Mutating a nanobody against a Burkholderiaceae NIPSNAP protein

The target was a NIPSNAP domain-containing protein from Burkholderiaceae, and the sequence used may represent just one domain of it.

Target sequence: MIIELRTYKLKVGALEQYVRLYREHGYALQSRALGEPLGWYTVDGGILSTVISLWRYDSHEDRAQKRANLAANQDWQAYLREVSPLFEAMNNQFLVPIQLGAEART

Starting nanobody: EVQLVESGGGVVQPGRSLRLSCAASGFYVAVFSMHWVRQAPGKGLEWIGNINLFRKTYYNPSLKSLVTISRDDSTNTLYLQMNSLRAEDTAIYYCARPSDDVDIRSIGGLAYWGKGTLVTVSS

Co-folded model of the target and the binder:
């Protein structure tokens, strides 16, 4: 299992427009292709105008297939055309869970 | 179906400039990180650079002064401008795209490739 942390920094003043477009046109498409995100957040303090999302996949191969399917969706590409001018930066990180508690046993 | 077709290669004299084109179909270039990669005879793949979905460009440091990547969203076309060409720039030049909309800056993760266009720099 792997977790992808995605961080998008939006241009000044573009955050609310980005969130509205994602809610209206992006979220259903992305969730249908990838499953429900583990979390989707805006940053309330620190690096302003930033959104963070967390996505779970069974493996890098599972992610690659699911993301390729999403990328091929023409409605998703149309959504991306609407939001791409709003971005200032885009990063991702791949995380592996650390086993810390009793639920990890047995 | 994703398709990438490079053009503009050929024989060129040292010191000249050349602009390569990559015509894309089946997707919008504007929503992916688009890349140029080259392979000289007998060498491995060398990443040249990219332009991402918000038009930011990144280049291989060893090539940065020699190349410029741009795109035309209205024609769905990616460009590579190369200046002051040398014999060592003789290579097959490929355009490529990752499988998704991630902003990658290396050869790793490039999933769709054109067939390439040959540039030969010789007298």
């Amino acid at each position: 299992m792997i977790i992808e942390l995605r961080t998008y920094k939006l241009k000044v003043g573009a955050l609310e427009q980005y969130v509205r477009l994602y809610r209206e046109h992006g979220y259903a498409l992305q969730s249908r292709a990838l499953g429900e995100p583990l979390g989707w957040y805006t940053v309330d303090g620190g690096i302003l105008s930033t959104v963070i999302s967390l996505w779970r996949y069974d493996s890098h191969e599972d992610r690659a297939q699911k993301r390729a399917n999403l990328a091929a969706n023409q409605d998703w590409q149309a959504y991306l055309r609407e939001v791409s001018p709003l971005f200032e930066a885009m990063n991702n990180q791949f995380l592996v869970p650390i086993q810390l508690g009793a639920e990890a046993r047995t | 179906e994703v398709q990438l077709v490079e053009s503009g290669g050929g024989v060129v004299q040292p010191g000249r400039s050349l602009r390569l084109s990559c015509a894309a179909s089946g997707f919008y270039v504007a929503v992916f990180s688009m890349h140029w990669v080259r392979q000289a005879p007998g060498k491995g793949l060398e990443w040249i650079g990219n332009i991402n979905l918000f038009r930011k460009t990144y280049y291989n440091p060893s090539l940065k002064s020699l190349v410029t990547i741009s795109r035309d969203d209205s024609t769905n076309t990616l460009y590579l401008q190369m200046n002051s060409l040398r014999a060592e720039d003789t290579a097959i030049y490929y355009c490529a795209r990752p499988s998704d909309d991630v902003d990658i800056r290396s050869i790793g993760g490039l999933a769709y490739w054109g067939k390439g266009t040959l540039v030969t720099v010789s007298s």

The site spanned a helical surface and the strand beside it. Target R63 and R67 formed a basic patch, A71, Q77, L80, R81 and S84 continued along the helices, and loop residue F87 led into the strand carrying E88, A89, M90 and N92.

All structures and outcomes here were computed, so however plausible the effects on binding look, they are predictions and not measurements. Numbering runs sequentially along each chain and follows no antibody scheme. Every mutation was in the binder, and each mutant was made from and compared with the running best, initially the starting nanobody.

1. F27Y/F32Y added a hydroxyl to two CDR1 rings. F27 had only grazed target Q77, while F32 had rested against A71 and Q77. The mutant ranked far lower than the start and was dropped. It had no reliable pose, so no new contacts could be read. A hydroxyl may have been hard to accommodate beside target A71, but either mutation could have been responsible.

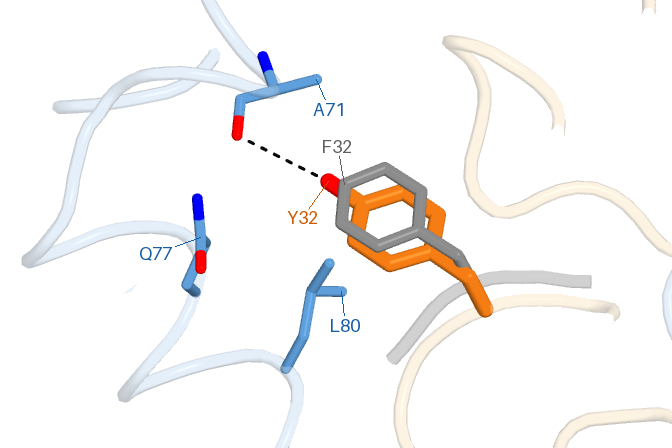
Binder F32Y near target A71, Q77 and L80, with the old side chain gray, the new one orange and target residues blue. In every panel, a dashed line is a polar contact in that particular model; the discussion ignores those that don't recur across predictions.

2. F54W/D101Y enlarged a CDR2 ring that had covered target F87, E88, A89 and M90, and replaced a CDR3 aspartate that had touched L80 and formed salt bridges with R6 and R67. The pair was computed to be strongly unfavorable, and the nanobody could not be placed with confidence. Losing a carboxylate beside arginines was one plausible cause, and the bulk of the new rings was another.

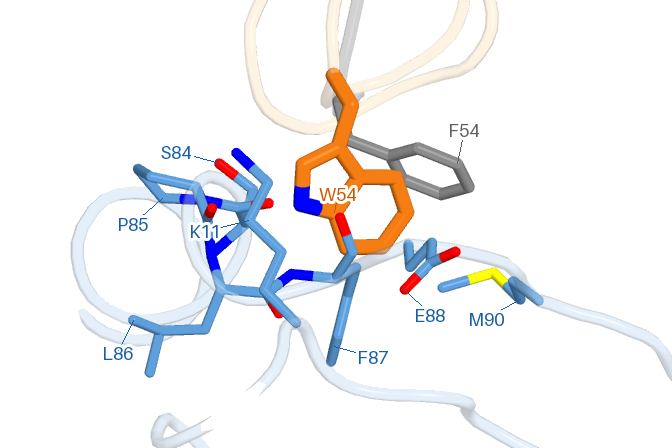
Binder F54W overlaid on the earlier design's pose, near target S84, F87, E88 and M90.

3. F54N/D100Q put amides in place of the ring on the target strand and the aspartate paired with target R63 and R67. This scored far below the start, with no dependable binding geometry. Asparagine offers little nonpolar surface and glutamine has no charge, so both packing and electrostatic attraction may have suffered.

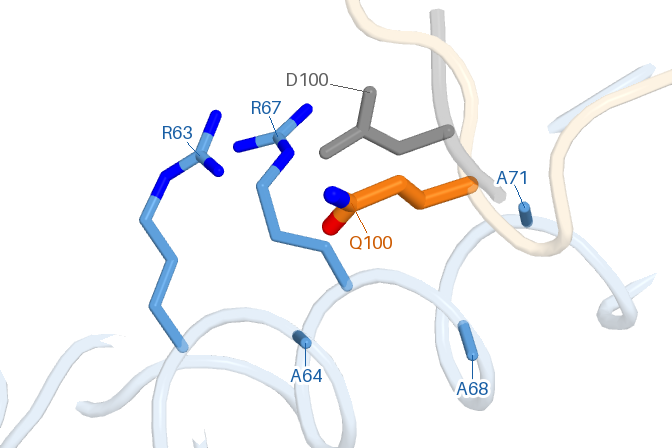
Binder D100Q with target R63, A64, R67, A68 and A71.

4. P98A/V102E changed two CDR3 residues. P98 had made no lasting target contact, and V102 had only brushed target E4, R6, R63, M90 and N92. The mutant ranked higher and became the running best. E102 formed salt bridges with target R6, R63 and R67 and a hydrogen bond to N92, although it sat near the like-charged E4 and binder D100 lost its bridge to R63. Placing an acid among arginines probably outweighed those costs. A98 still made no steady contact, but could have contributed through loop shape.

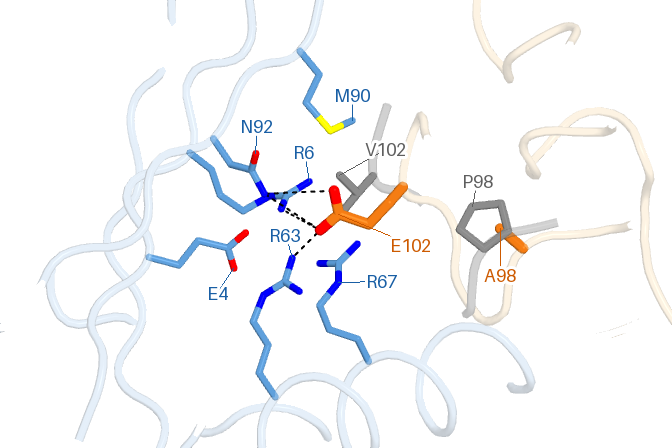
Binder V102E and P98A with target E4, R6, R63, R67, M90 and N92.

5. F32Y/D100S altered the ring lying on target A71 and Q77 and the aspartate still bridging to R67. It underperformed the new running best by a wide margin in silico, and no trustworthy pose emerged. Serine could not have kept the salt bridge, and F32Y had now appeared in two poor mutants, so both were suspect.

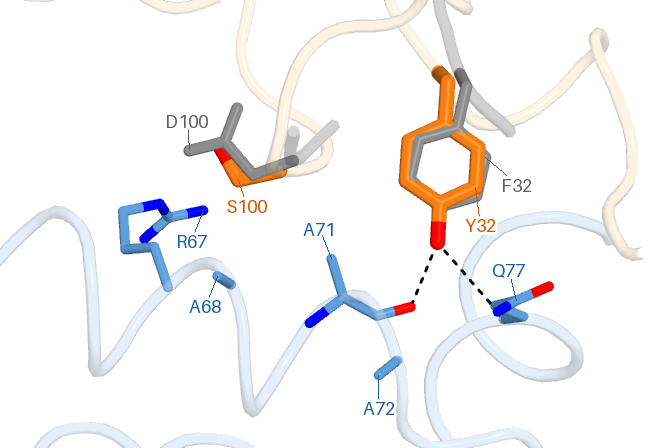
Binder F32Y and D100S beside target R67, A68, A71 and Q77.

6. Y28E/F54N replaced two aromatics with polar residues. Y28 had lain against target Q77 and R81, with a backbone hydrogen bond to Q77, and F54 had contacted F87, A89 and M90. The mutant was predicted to bind much more weakly, and its placement was uncertain. Any attraction between glutamate and target R81 apparently could not make up for removing both rings.

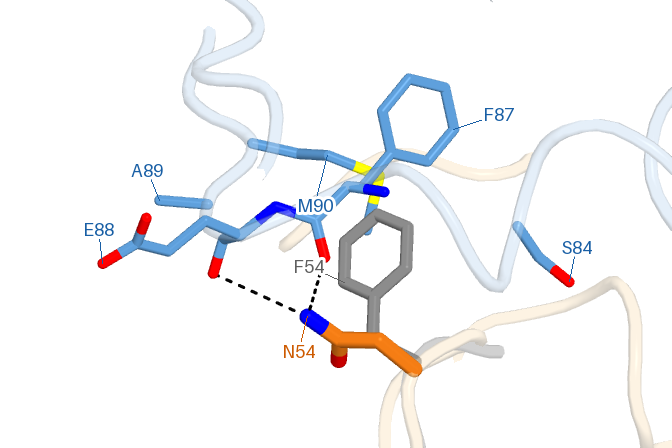
Binder F54N with target S84, F87, E88, A89 and M90.

7. V31A/S99P trimmed a CDR1 valine that had sat against target Q77, L80 and R81, and put proline where a CDR3 serine had skimmed A68 and A71. The result scored above the running best, and both mutations were carried forward. A31 kept Q77 and L80, while P99 remained peripheral. Binder Y28 gained packing with target A78, binder A30 reached R81, and binder L53 gained a backbone hydrogen bond to S84, although binder E102 lost its bridges to R6 and R67. The smaller side chain may have let CDR1 settle closer, or proline may have stiffened CDR3 usefully.

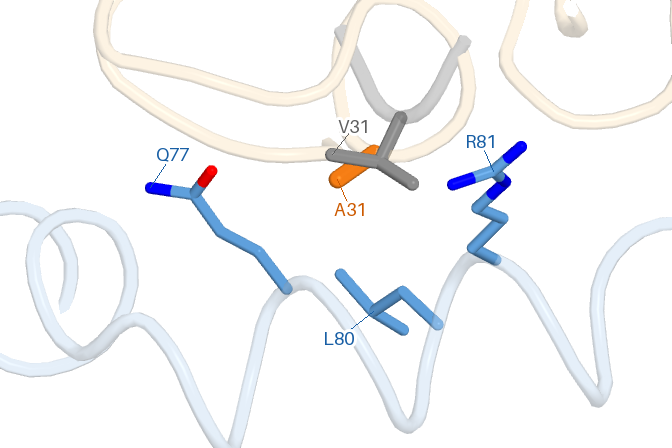
Binder V31A beside target Q77, L80 and R81.

8. L53M/D100Y changed a CDR2 leucine nestled among target L80, S84, F87 and M90, along with the aspartate paired with R67. This mutant ranked far lower. M53 made only glancing contact with S84 and M90 and lacked the backbone hydrogen bond, while Y100 lay against A64, R67 and A68 without a salt bridge. The new aromatic packing seemed a poor trade for the lost charge and the leucine's fit.

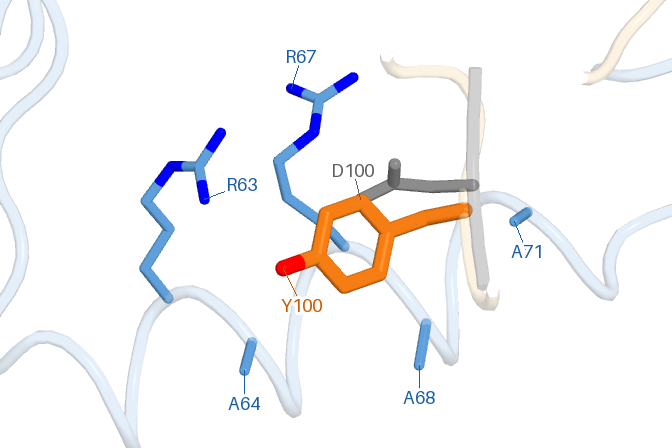
Binder D100Y with target R63, A64, R67, A68 and A71.

9. A30V/F54W enlarged the alanine touching target R81 and the ring spanning F87 through M90. The combination was computed to be favorable and became the running best. V30 stayed on R81, and W54 kept the ring's packing while adding a hydrogen bond to the backbone of target E88. Elsewhere, binder D101 lost contact with L80, and binder E102 was no longer close to E4. Tryptophan has a ring NH that phenylalanine lacks, which plausibly helped, though V30 may have too. In hindsight D101Y looked the likelier problem in mutant 2, albeit in a different background.

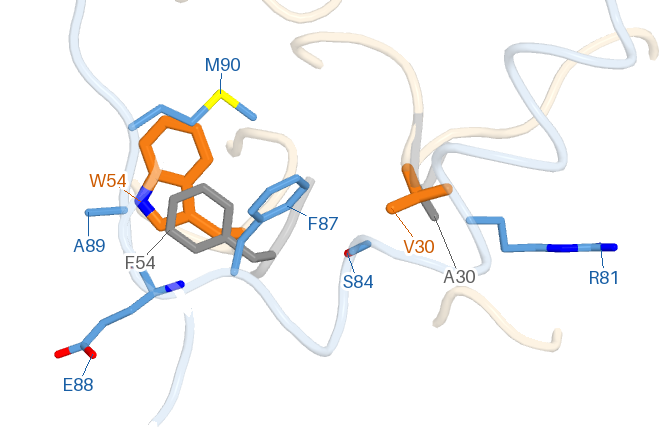
Binder F54W and A30V with target R81, S84, F87, E88, A89 and M90.

10. F32I/P99F removed the ring from target A71 and Q77 and introduced one where proline had lightly touched A68 and A71. Predicted binding was far weaker, with no convincing pose. Isoleucine may have been a poor substitute for a flat ring, or phenylalanine may have crowded the target helix.

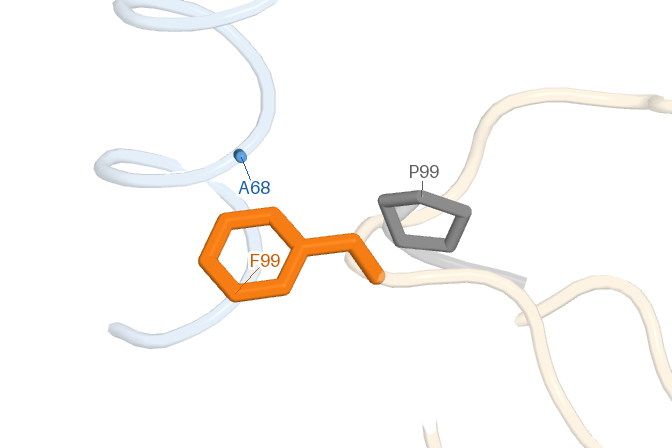
Binder P99F overlaid on the earlier design's pose, beside target A68.

11. A31G/F32Y removed the methyl group contacting target Q77 and L80 and added a hydroxyl to the neighboring ring on A71 and Q77. It scored far below the running best and could not be positioned reliably. Glycine might have cost packing and loosened CDR1, but the presence of F32Y prevented a separate verdict on it.

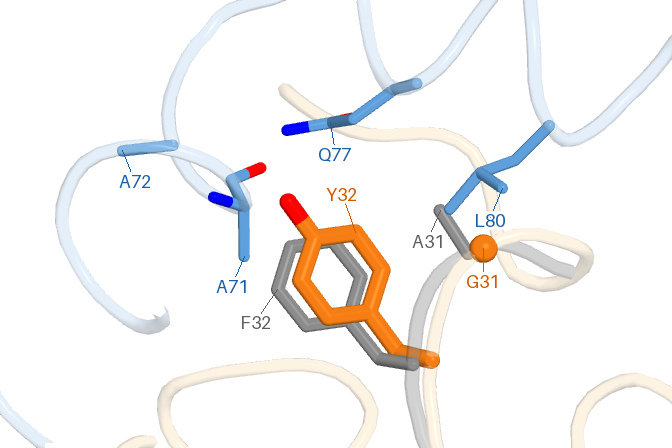
Binder F32Y and A31G overlaid on the earlier design's pose, with target A71, A72, Q77 and L80.

12. D100Y/E102K replaced two CDR3 acids. In the running best, D100 bridged to target R67, and E102 to R63 and, once again, R67. The mutant underperformed heavily in silico. Y100 rested on A64, R67 and A68, while K102 found no stable partner. Binder L53 and W54 lost their hydrogen bonds to the target, although binder R55 gained hydrogen bonds to S84 and binder D101 a salt bridge to R6. Removing two negative charges and adding a positive one probably spoiled the match with the basic patch.

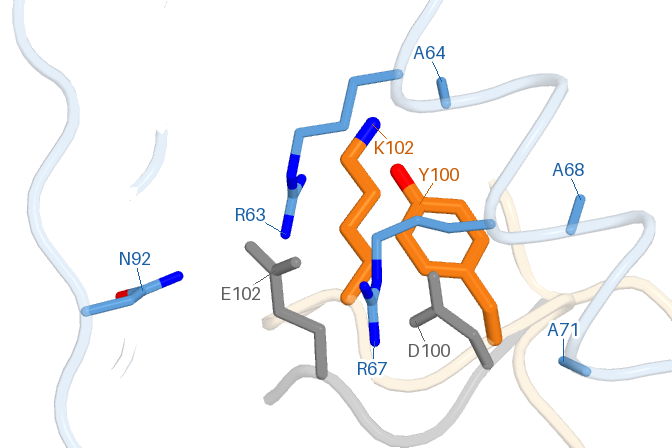
Binder D100Y and E102K with target R63, A64, R67, A68 and N92.

13. F27L/L53M changed a ring at the fringe of target Q74 and Q77 and the leucine among L80, S84, F87 and M90. It ranked lower, though less drastically than mutant 8. L27 remained marginal, and M53 held L80, S84 and F87 but lost M90 and the backbone hydrogen bond to S84. Branched leucine seemed to fit this spot better than flexible methionine.

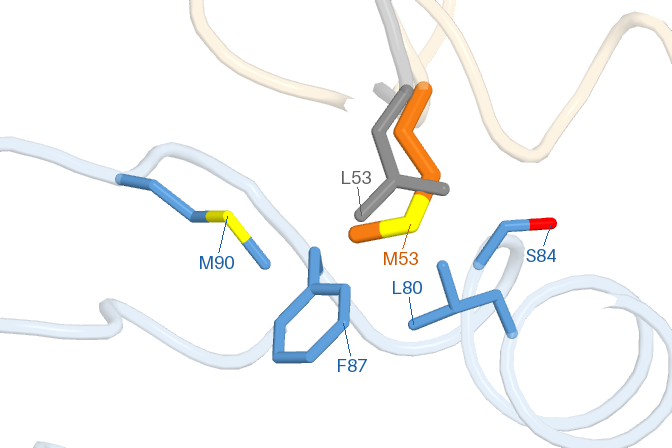
Binder L53M among target L80, S84, F87 and M90.

14. G26Y/F32Y put tyrosine at a glycine whose backbone had hydrogen-bonded to target Q74, and at the ring on A71 and Q77. These mutations were computed to be highly unfavorable, leaving no credible pose. Glycine may have permitted a backbone shape that tyrosine disfavors, although F32Y could also have accounted for the result.

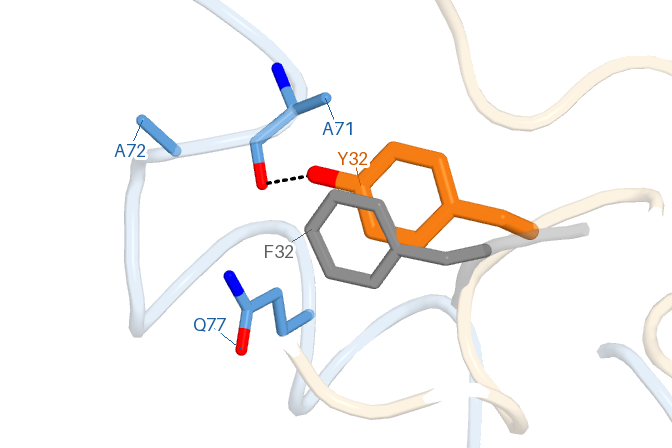
Binder F32Y near target A71, A72 and Q77.

15. F32N/E102Y exchanged the ring on target A71 and Q77 for a small amide, and the glutamate bridging R63 and R67 for an aromatic. The mutant ranked far below the running best, and its binding geometry was unresolved. It probably gave up CDR1 packing and CDR3 charge pairing at once.

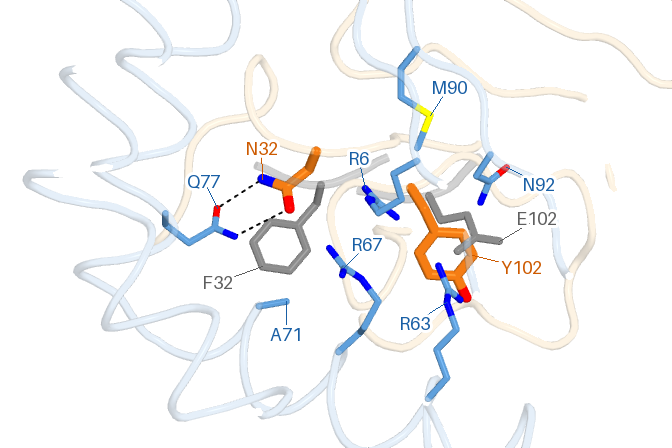
Binder E102Y and F32N with target R6, R63, R67, A71, Q77 and N92.

16. Y28D/F32Y changed the tyrosine lying across target Q77, A78 and R81, together with the phenylalanine on A71 and Q77. Much weaker binding was predicted, and no pose could be trusted. As in mutant 6, an acid at binder position 28 may have offered too little packing surface, but both times a second mutation clouded the reading.

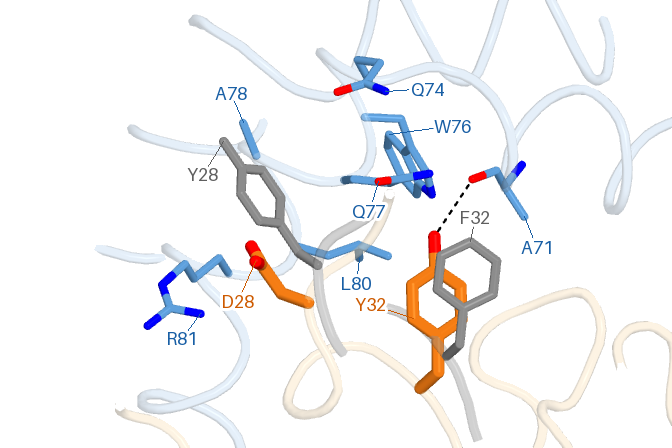
Binder Y28D and F32Y with target A71, Q74, Q77, A78, L80 and R81.

17. F27Q/V30L replaced the ring that had grazed target Q74 and Q77 and lengthened the valine against R81. The pair scored far lower and gave no reliable placement. Those modest contacts did not explain so large a drop. Leucine might have crowded R81, or F27 might have supported the fold of CDR1.

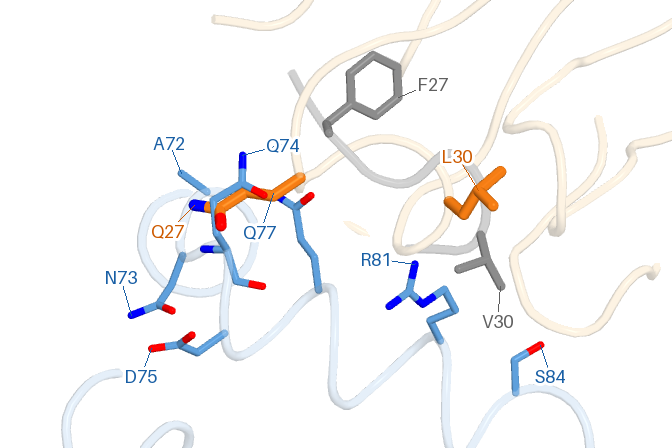
Binder V30L and F27Q overlaid on the earlier design's pose, near target Q74, Q77, R81 and S84.

18. L53V/P99G shortened the leucine contacting target L80, S84, F87 and M90 and removed the proline near A68 and A71. In silico, it underperformed by a large margin. V53 only brushed S84, and G99 stayed peripheral. Binder W54 lost its hydrogen bond and its packing with E88 and A89. Binder D101 regained L80, and binder E102 regained R6 but again approached E4. Valine was perhaps too short to keep CDR2 seated, and glycine may have made CDR3 too mobile.

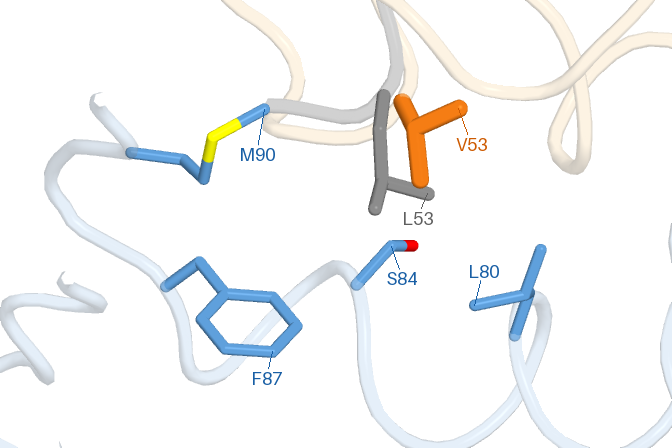
Binder L53V with target L80, S84, F87 and M90.

19. L53T/P99R placed a small polar residue at that same leucine, between target L80 and M90, and an arginine at the proline skirting A68 and A71. The mutant ranked lower and was not kept. T53 retained the backbone hydrogen bond to S84 but none of the packing, while R99 reached A68. Binder A31 lost L80, and binder W54 lost its hold on E88. Reduced nonpolar contact at position 53 was again a likely contributor.

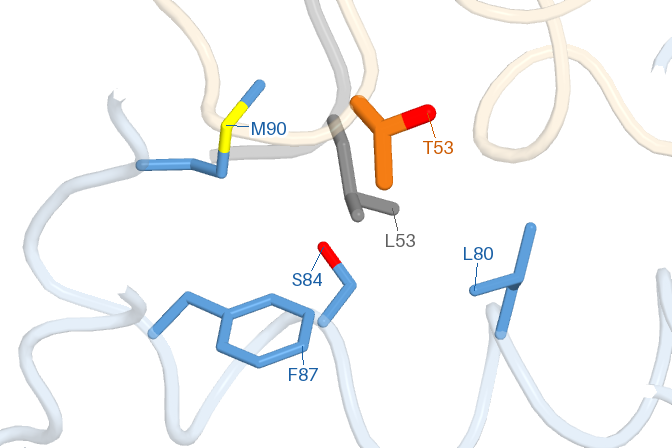
Binder L53T beside target L80, S84, F87 and M90.

The overall best was mutant 9, which carried A30V/V31A/F54W/P98A/S99P/V102E relative to the starting nanobody. It ranked far higher than the start, and its interface was predicted with confidence.

Final sequence: EVQLVESGGGVVQPGRSLRLSCAASGFYVVAFSMHWVRQAPGKGLEWIGNINLWRKTYYNPSLKSLVTISRDDSTNTLYLQMNSLRAEDTAIYYCARAPDDEDIRSIGGLAYWGKGTLVTVSS

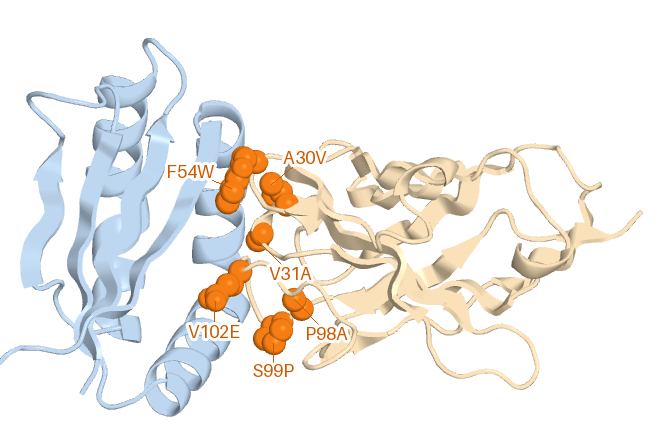
The whole final complex, with the target pale blue, the binder pale orange and the side chains that differ from the start shown as orange spheres.

For this target, the predictions favored acids in CDR3 facing the basic patch, with binder D100, D101 and E102 all pairing with target R67 and E102 also reaching R63. In CDR2 they favored leucine at 53, filling the space among target L80, S84, F87 and M90, and a large aromatic at 54, where tryptophan could also hydrogen-bond to the E88 backbone. In CDR1 they favored aromatic Y28 and F32 around compact V30 and A31, covering the target from A71 to R81, with the backbone of G26 bonding to Q74. Binder A98 and P99 made little contact and may have served loop shape.

The predictions disfavored mutants that removed a CDR3 acid, put methionine or a shorter residue at 53, or traded the rings at 28 or 54 for small polar or acidic side chains. Every mutant that replaced F32, even with tyrosine, also ranked far lower. Because mutations always came in pairs, these preferences for individual positions remain inferences.